User: Which surface of the tail tube GTA-gp10-like protein does this 63-residue minibinder cover?

Target: MAIEEKPFPLDVNEARGEVALWVDDVPLVLAAEMGRLSAVSTRLQCKSLNDLFLRLSDVEAAATVAGIELLTVKGKPLEAITKLKLKHFGDCRVAFLAVLAHHFDGEDPGNVEAADKAA

Starting binder: SRRLTEEERREIRKYIRKLRARVKRTGSPSAKALLRRFIKLLRRPQSYSEEIIEMALRFIASQ

Folding the sequences together gives this model.
């Protein structure tokens, strides 16, 4: 079996936190916008952002389908869902966490003013 | 907000090694994106909210 590195066929704006994902042969681009994350949270009836994070980080069908459907900004999410199999959940989980981790902002010690607000 | 402890940094580095292996083995663009995110967490010197640290470590623990 030949190993092949296919270029991703959709534009991905990494600066905005977009994440490329393959489900089977279906390319998707997931967005990190809080409005979309809120929509997933509502669909899954999450009680907090941490709850949403745990649901999306688990290997679980309802959350995975919701993430694909509601976070996709480019590609064909419904087609991806029809092709979704257990072997795809690992990479979906990775993609969802990459989307969420876009919001993991830190403070450089050189920007002490922002770091001091927690104190 | 606080800096990551040495133990927390060690756990993140361990997960980064797993992600690098996954990227090398599969070429997954999702794995590449997550790898970049976790490498960014280790850039010194940075402070993070307790919520962010907890979420990152809980994710690693669930892997």
């Amino acid at each position: 079996m030949a190993i092949e590195e296919k270029p991703f066929p959709l534009d991905v704006n990494e600066a905005r936190g977009e994440v490329a994902l393959w489900v089977d042969d279906v390319p998707l681009v997931l967005a990190a916008e809080m409005g979309r994350l809120s929509a997933v949270s509502t669909r899954l009836q999450c009680k907090s952002l941490n709850d949403l994070f745990l649901r999306l980080s688990d290997v679980e069908a309802a959350a995975t389908v919701a993430g694909i459907e509601l976070l996709t900004v480019k590609g064909k999410p419904l087609e991806a869902i029809t092709k979704l199999k257990l072997k795809h959940f690992g990479d979906c989980r990775v993609a969802f966490l990459a989307v969420l981790a876009h919001h993991f902002d830190g403070e450089d010690p050189g920007n002490v003013e922002a770091a001091d607000k927690a104190a | 907000s606080r800096r990551l402890t040495e133990e927390e940094r060690r756990e993140i580095r361990k997960y980064i090694r797993k992600l690098r292996a996954r990227v090398k083995r599969t070429g997954s663009p999702s794995a590449k994106a997550l790898l970049r995110r976790f490498i960014k967490l280790l850039r010194r010197p940075q402070s993070y909210s307790e919520e962010i640290i907890e979420m990152a470590l809980r994710f690693i623990a669930s892997q």

Reply: It covers a largely hydrophobic helical face, including target F53, V94, L97, A98 and F104, and an adjoining strand around A20. Acidic target residues such as E14 and D91 line the rim. All structures and outcomes here are predictions, with no affinity measurements behind them.

User: What do the binder mutations S47→R, I52→M and A56→M do?

Reply: S47 shares a backbone hydrogen bond with target E107, while I52 rests on target F104 and A56 grazes it. The mutant is computed to be favorable and becomes the template, the design that further mutations build on. Both methionines reach target A101, and M52 keeps F104, while R47 makes only glancing contacts. Longer, flexible side chains may fill the space over the small alanine, though no mutation is isolated.

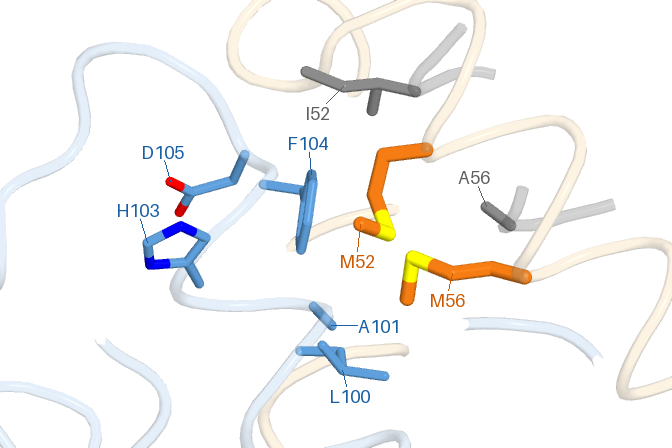
I52→M and A56→M near target A101 and F104, with old side chains gray, new ones orange and target residues blue. Dashes in these pictures mark polar contacts in a single prediction; the text follows the consensus of the predictions, so the two can differ.

User: What about E51→M and M55→L?

Reply: E51 has no steady partner, and M55 lies against target N50 and F53. The pair gives a predicted gain and joins the template. M51 covers target L49, N50 and F53, L55 meets F53, L54 and L97, and binder M52 adds target L100. Together they probably bury the hydrophobic patch around F53 more fully.

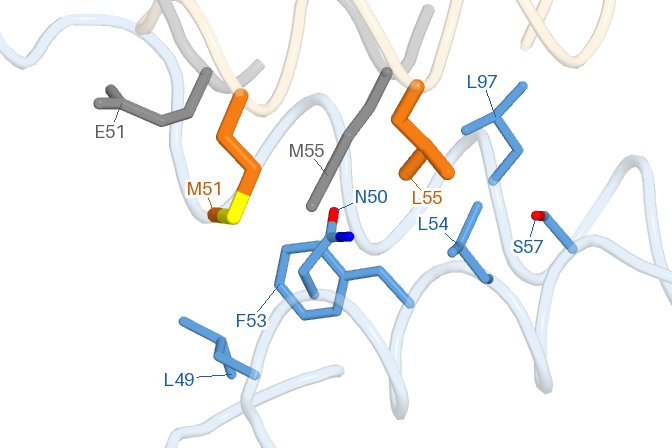
E51→M and M55→L beside target L49, F53, L54 and L97.

User: And R37→E, S49→P and F59→Y?

Reply: R37 bonds to the target's A98 backbone and contacts A101 and H102, S49 brushes E107, and F59 sits on R93, V94 and L97. The predicted loss is large, so the template stays. E37 bonds to target H102 but lies near acidic D105, P49 meets F104, and Y59 loses V94. Charge repulsion and poorer ring packing may both contribute.

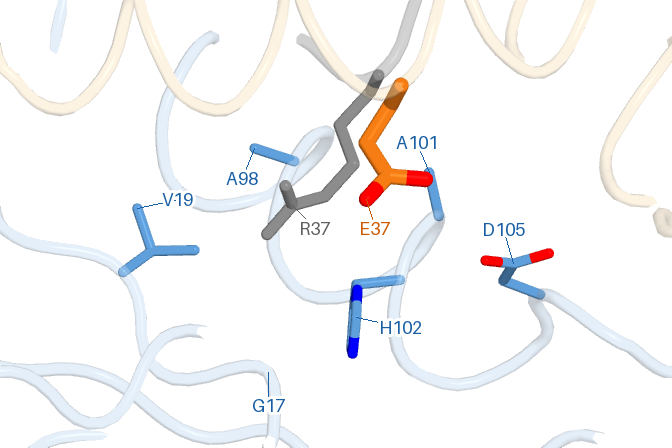
R37→E near target A98, H102 and D105.

User: How do K40→L, R58→Y and F59→L fare?

Reply: K40 forms a salt bridge with target D105, R58 leans on L54, and F59 spans R93, V94 and L97. This mutant is computed to be strongly unfavorable. Y58 gains a hydrogen bond to target D58, but the salt bridge disappears and L59 keeps only L97. Those losses plausibly outweigh the new bond.

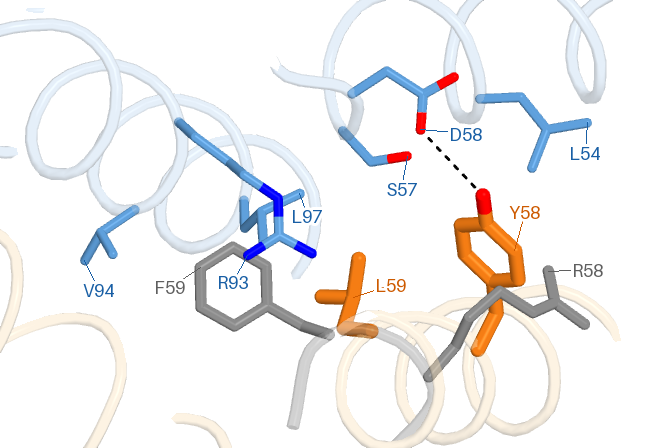
F59→L and R58→Y near target L54, D58 and L97.

User: What happens with A31→W, L34→Y and F59→I?

Reply: A31 skims target V94, L34 nestles among V94, L97 and A98, and F59 covers R93, V94 and L97. The result is a predicted loss. W31 bonds to target D91, which loses its salt bridge with binder R22. Y34 gives up A98 and I59 retains only L97, suggesting a poorer fit along this target helix.

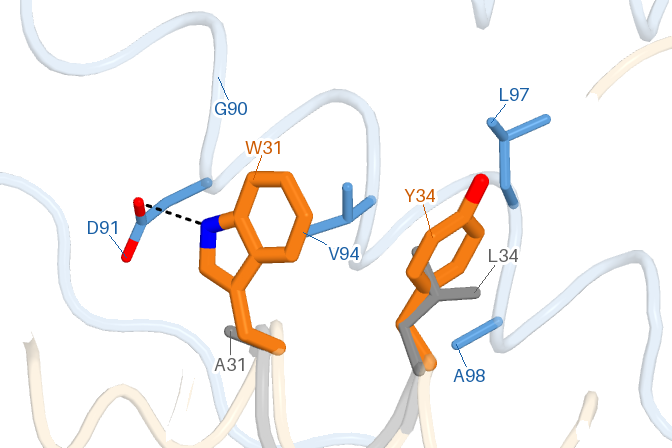
L34→Y and A31→W beside target D91, V94 and A98.

User: And L34→F, R47→K and R58→E?

Reply: L34 contacts target V94, L97 and A98, R47 shares a backbone bond with G106, and R58 touches L54. A large loss is predicted. F34 additionally reaches target A101, but the binder shifts, and the G106 bond and position 58's contact vanish. The bulkier ring may displace the binder, although the other mutations could share the blame.

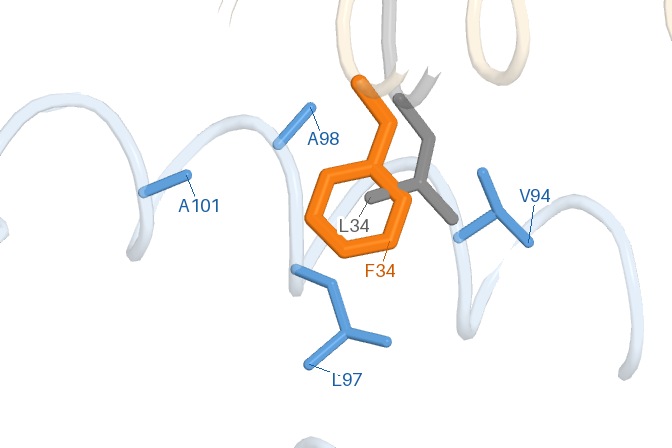
L34→F among target V94, L97, A98 and A101.

User: What about E50→K with F59→Y?

Reply: E50 makes no lasting contact, while F59 rests on target R93, V94 and L97. The pair is computed to be unfavorable. K50 also stays free, and Y59 holds only L97. The added hydroxyl may suit this mostly nonpolar site poorly, though the charge reversal could matter too.

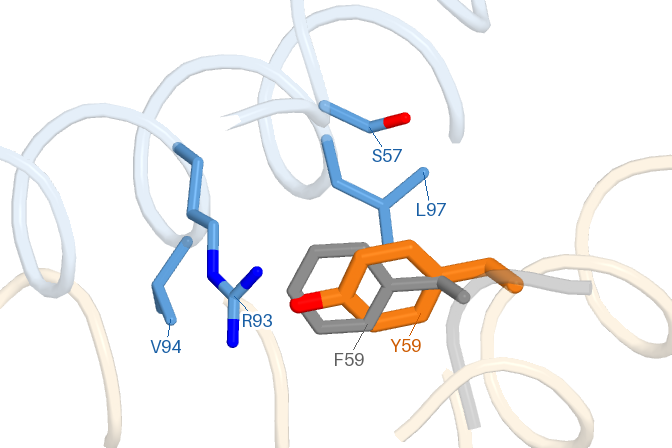
F59→Y near target R93, V94 and L97.

User: What do K32→Y and L34→W do?

Reply: K32 lacks a steady partner, and L34 fits against target V94, L97 and A98. They bring a large predicted loss. The binder cannot be placed reliably, so no new contacts can be read. Tryptophan may simply be too big for the leucine's space.

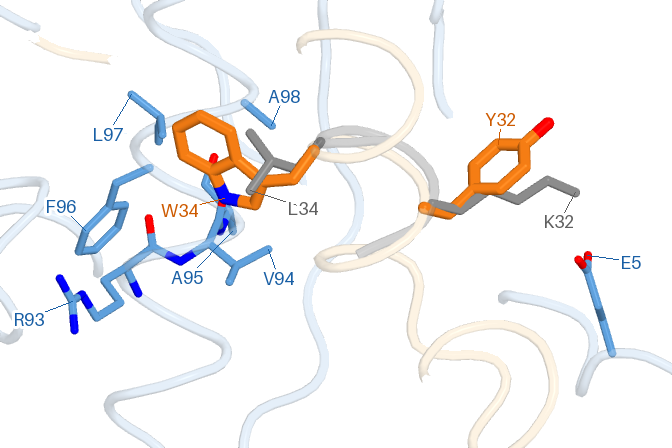
L34→W and K32→Y laid onto the template's pose, near target E5, V94, L97 and A98.

User: How about R37→E, F38→Y and R47→S?

Reply: R37 engages target A98, A101 and H102, F38 touches L97, and R47's backbone bonds to G106. The prediction is essentially unchanged, and the template stays. E37 loses A98 but bonds to H102, Y38 keeps L97, and S47 keeps the backbone bond. Glutamate at 37 is thus tolerated here, so it may not explain the earlier loss by itself.

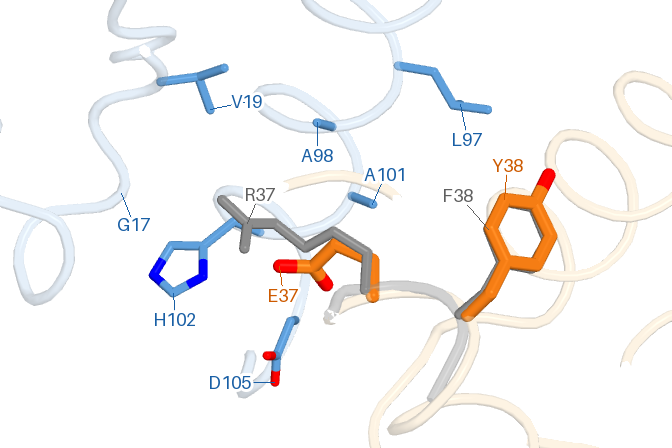
R37→E and F38→Y beside target L97, A101 and H102.

User: And Q46→E, M52→N and F59→D?

Reply: Q46 has no stable contact, M52 lies among target F53, L100, A101 and F104, and F59 covers R93, V94 and L97. The combination is computed to be highly unfavorable. N52 retains only F104, bonding to its backbone, and D59 forms a salt bridge with R93 but loses V94. New polar bonds apparently cannot replace the hydrophobic burial.

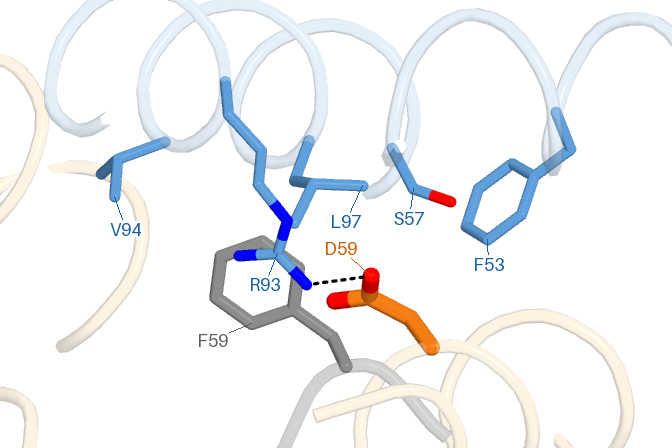
F59→D near target R93, V94 and L97.

User: What comes of A31→V, M52→E and Q63→M?

Reply: A31 and Q63 only graze target V94 and R93, respectively, while M52 contacts F53, L100, A101 and F104. The mutant shows a large predicted loss. V31 settles on V94 and M63 remains marginal, but E52 keeps just F104. Placing a carboxylate in that hydrophobic site is the likeliest cost.

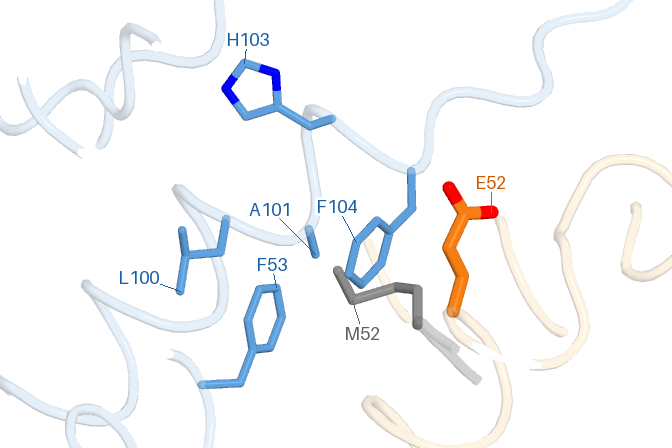
M52→E among target F53, L100, A101 and F104.

User: What about Y48→F with F59→Y?

Reply: Y48 lightly touches target A101 and D105, and F59 lies on R93, V94 and L97. A loss is predicted. F48 stays peripheral, while Y59 loses V94. All three mutants carrying Y59 lose that contact and fare worse, which implicates the tyrosine without isolating it.

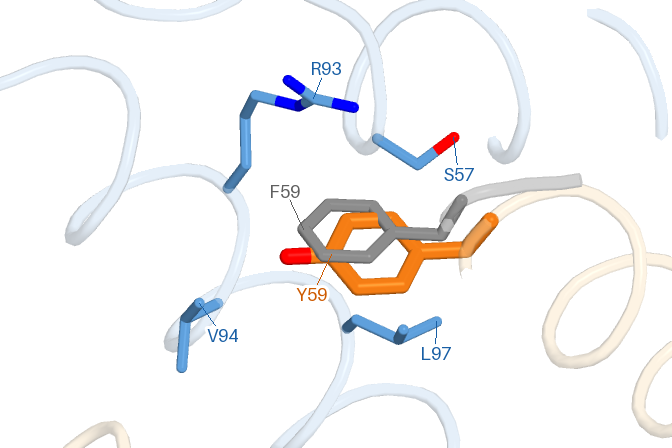
F59→Y beside target S57, R93, V94 and L97.

User: And R22→P with F38→Q?

Reply: R22 pairs with target D91, and F38 rests on L97. This is computed to be strongly unfavorable, and no trustworthy pose emerges. Proline cannot make the salt bridge and may distort the binder's first helix, while glutamine removes a hydrophobic ring. Either could be responsible.

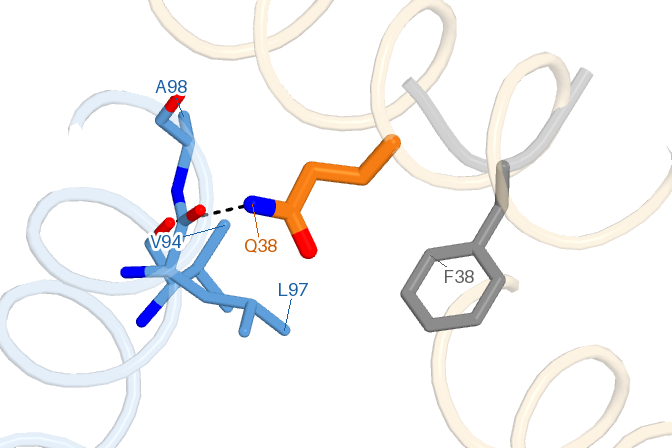
F38→Q near target V94, L97 and A98.

User: How do R22→F and Q46→N fare?

Reply: R22 supplies the salt bridge to target D91, while Q46 has no regular partner. The predicted loss is large. F22 makes no steady contact, N46 brushes target F104 and G106, and the binder shifts. With both replacements of R22 accompanying large losses, the arginine may help hold the binder in position.

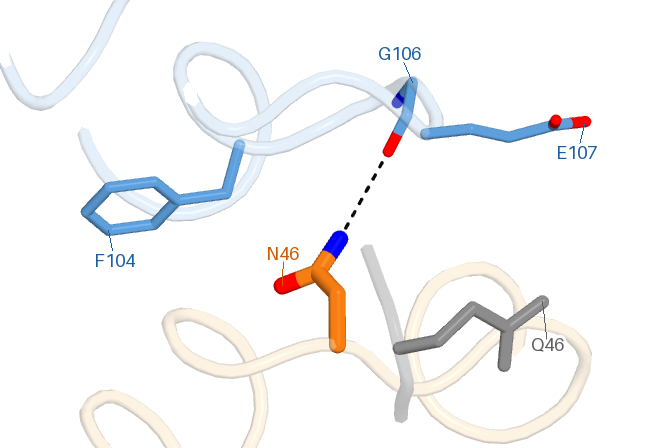
Q46→N near target F104, G106 and E107, with the template laid onto the new pose.

User: What about R36→H and R47→A?

Reply: R36 forms a salt bridge with target E14, and R47 has its backbone bond to G106. The mutant is computed to be about neutral and is not kept. Both interactions disappear, suggesting that these rim contacts contribute little, perhaps because water competes for them.

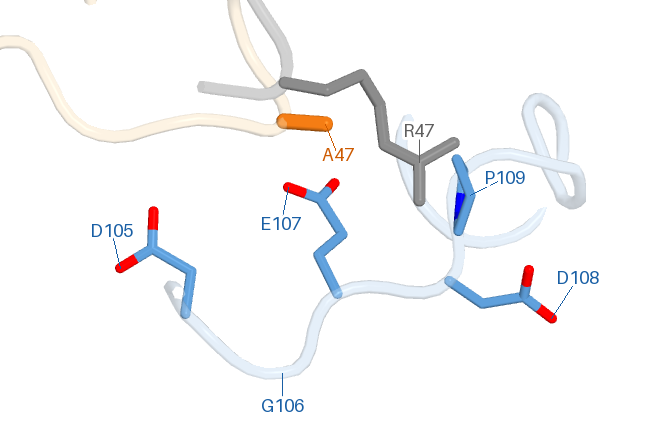
R47→A beside target D105, G106 and E107.

User: What do S1→W, P29→Y and K32→Y do?

Reply: S1's backbone bonds to target D108, P29 tucks against F8, A20 and W22, and K32 is free. The outcome is a large predicted loss. Y29 keeps the proline's partners and bonds to the target backbone at K6 and F8, and Y32 reaches I3. However, W1 loses D108, and binder S30 loses one bond to target A20. The contacts do not clearly explain so large a drop; proline may help shape the start of the second helix.

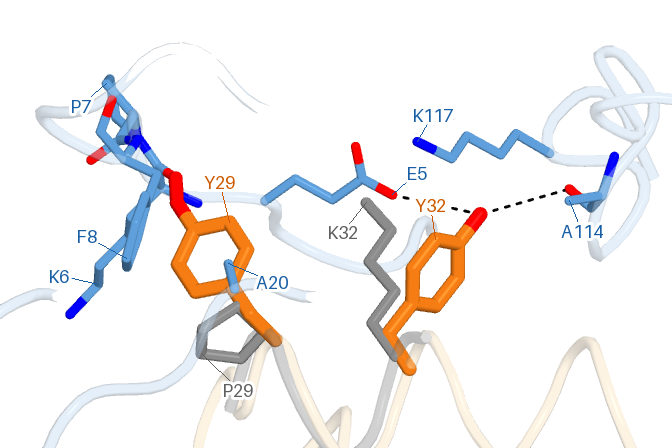
P29→Y and K32→Y near target K6, F8 and A20.

User: And A31→F, K32→E and R47→L?

Reply: A31 skims target V94, K32 has no steady contact, and R47's backbone bonds to G106. Little change is predicted, so the template stands. F31 lies on target D91 and V94, E32 stays free, and L47 only grazes D108. Binder R22 loses its salt bridge and S30 its backbone pairing with target A20, so the new packing may offset those losses.

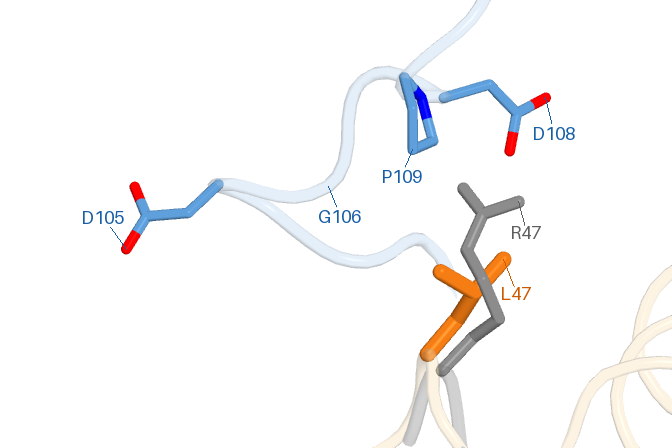
R47→L near target G106 and D108.

User: Which design is best overall?

Reply: The template carrying S47→R, E51→M, I52→M, M55→L and A56→M, a large predicted gain over the start.

Its sequence is: SRRLTEEERREIRKYIRKLRARVKRTGSPSAKALLRRFIKLLRRPQRYSEMMIELMLRFIASQ

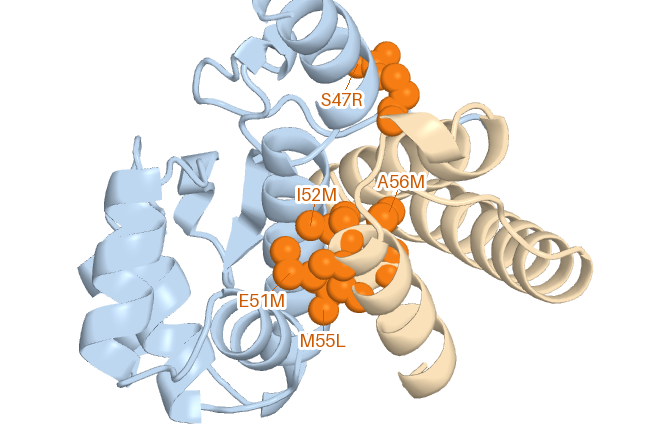
The final complex, with the target pale blue, the binder pale orange and the mutated side chains as orange spheres.

User: What does this target want from a binder?

Reply: The predictions favor flexible or aliphatic hydrophobic side chains along the binder's third helix, with M51, M52, L55 and M56 covering the patch around target F53, L100, A101 and F104. Over target V94 and L97, they favor keeping leucine at binder position 34 and phenylalanine at 59. They also favor retaining binder P29 and S30 by the target strand and R22 near target D91, although that salt bridge is not always needed. Binder positions 36 and 47 appear more forgiving.

They argue against aromatic rings at 34, polar or charged residues at 52, and tyrosine or smaller side chains at 59, even where new hydrogen bonds form. Because every mutant combines mutations, these preferences for single positions remain inferences.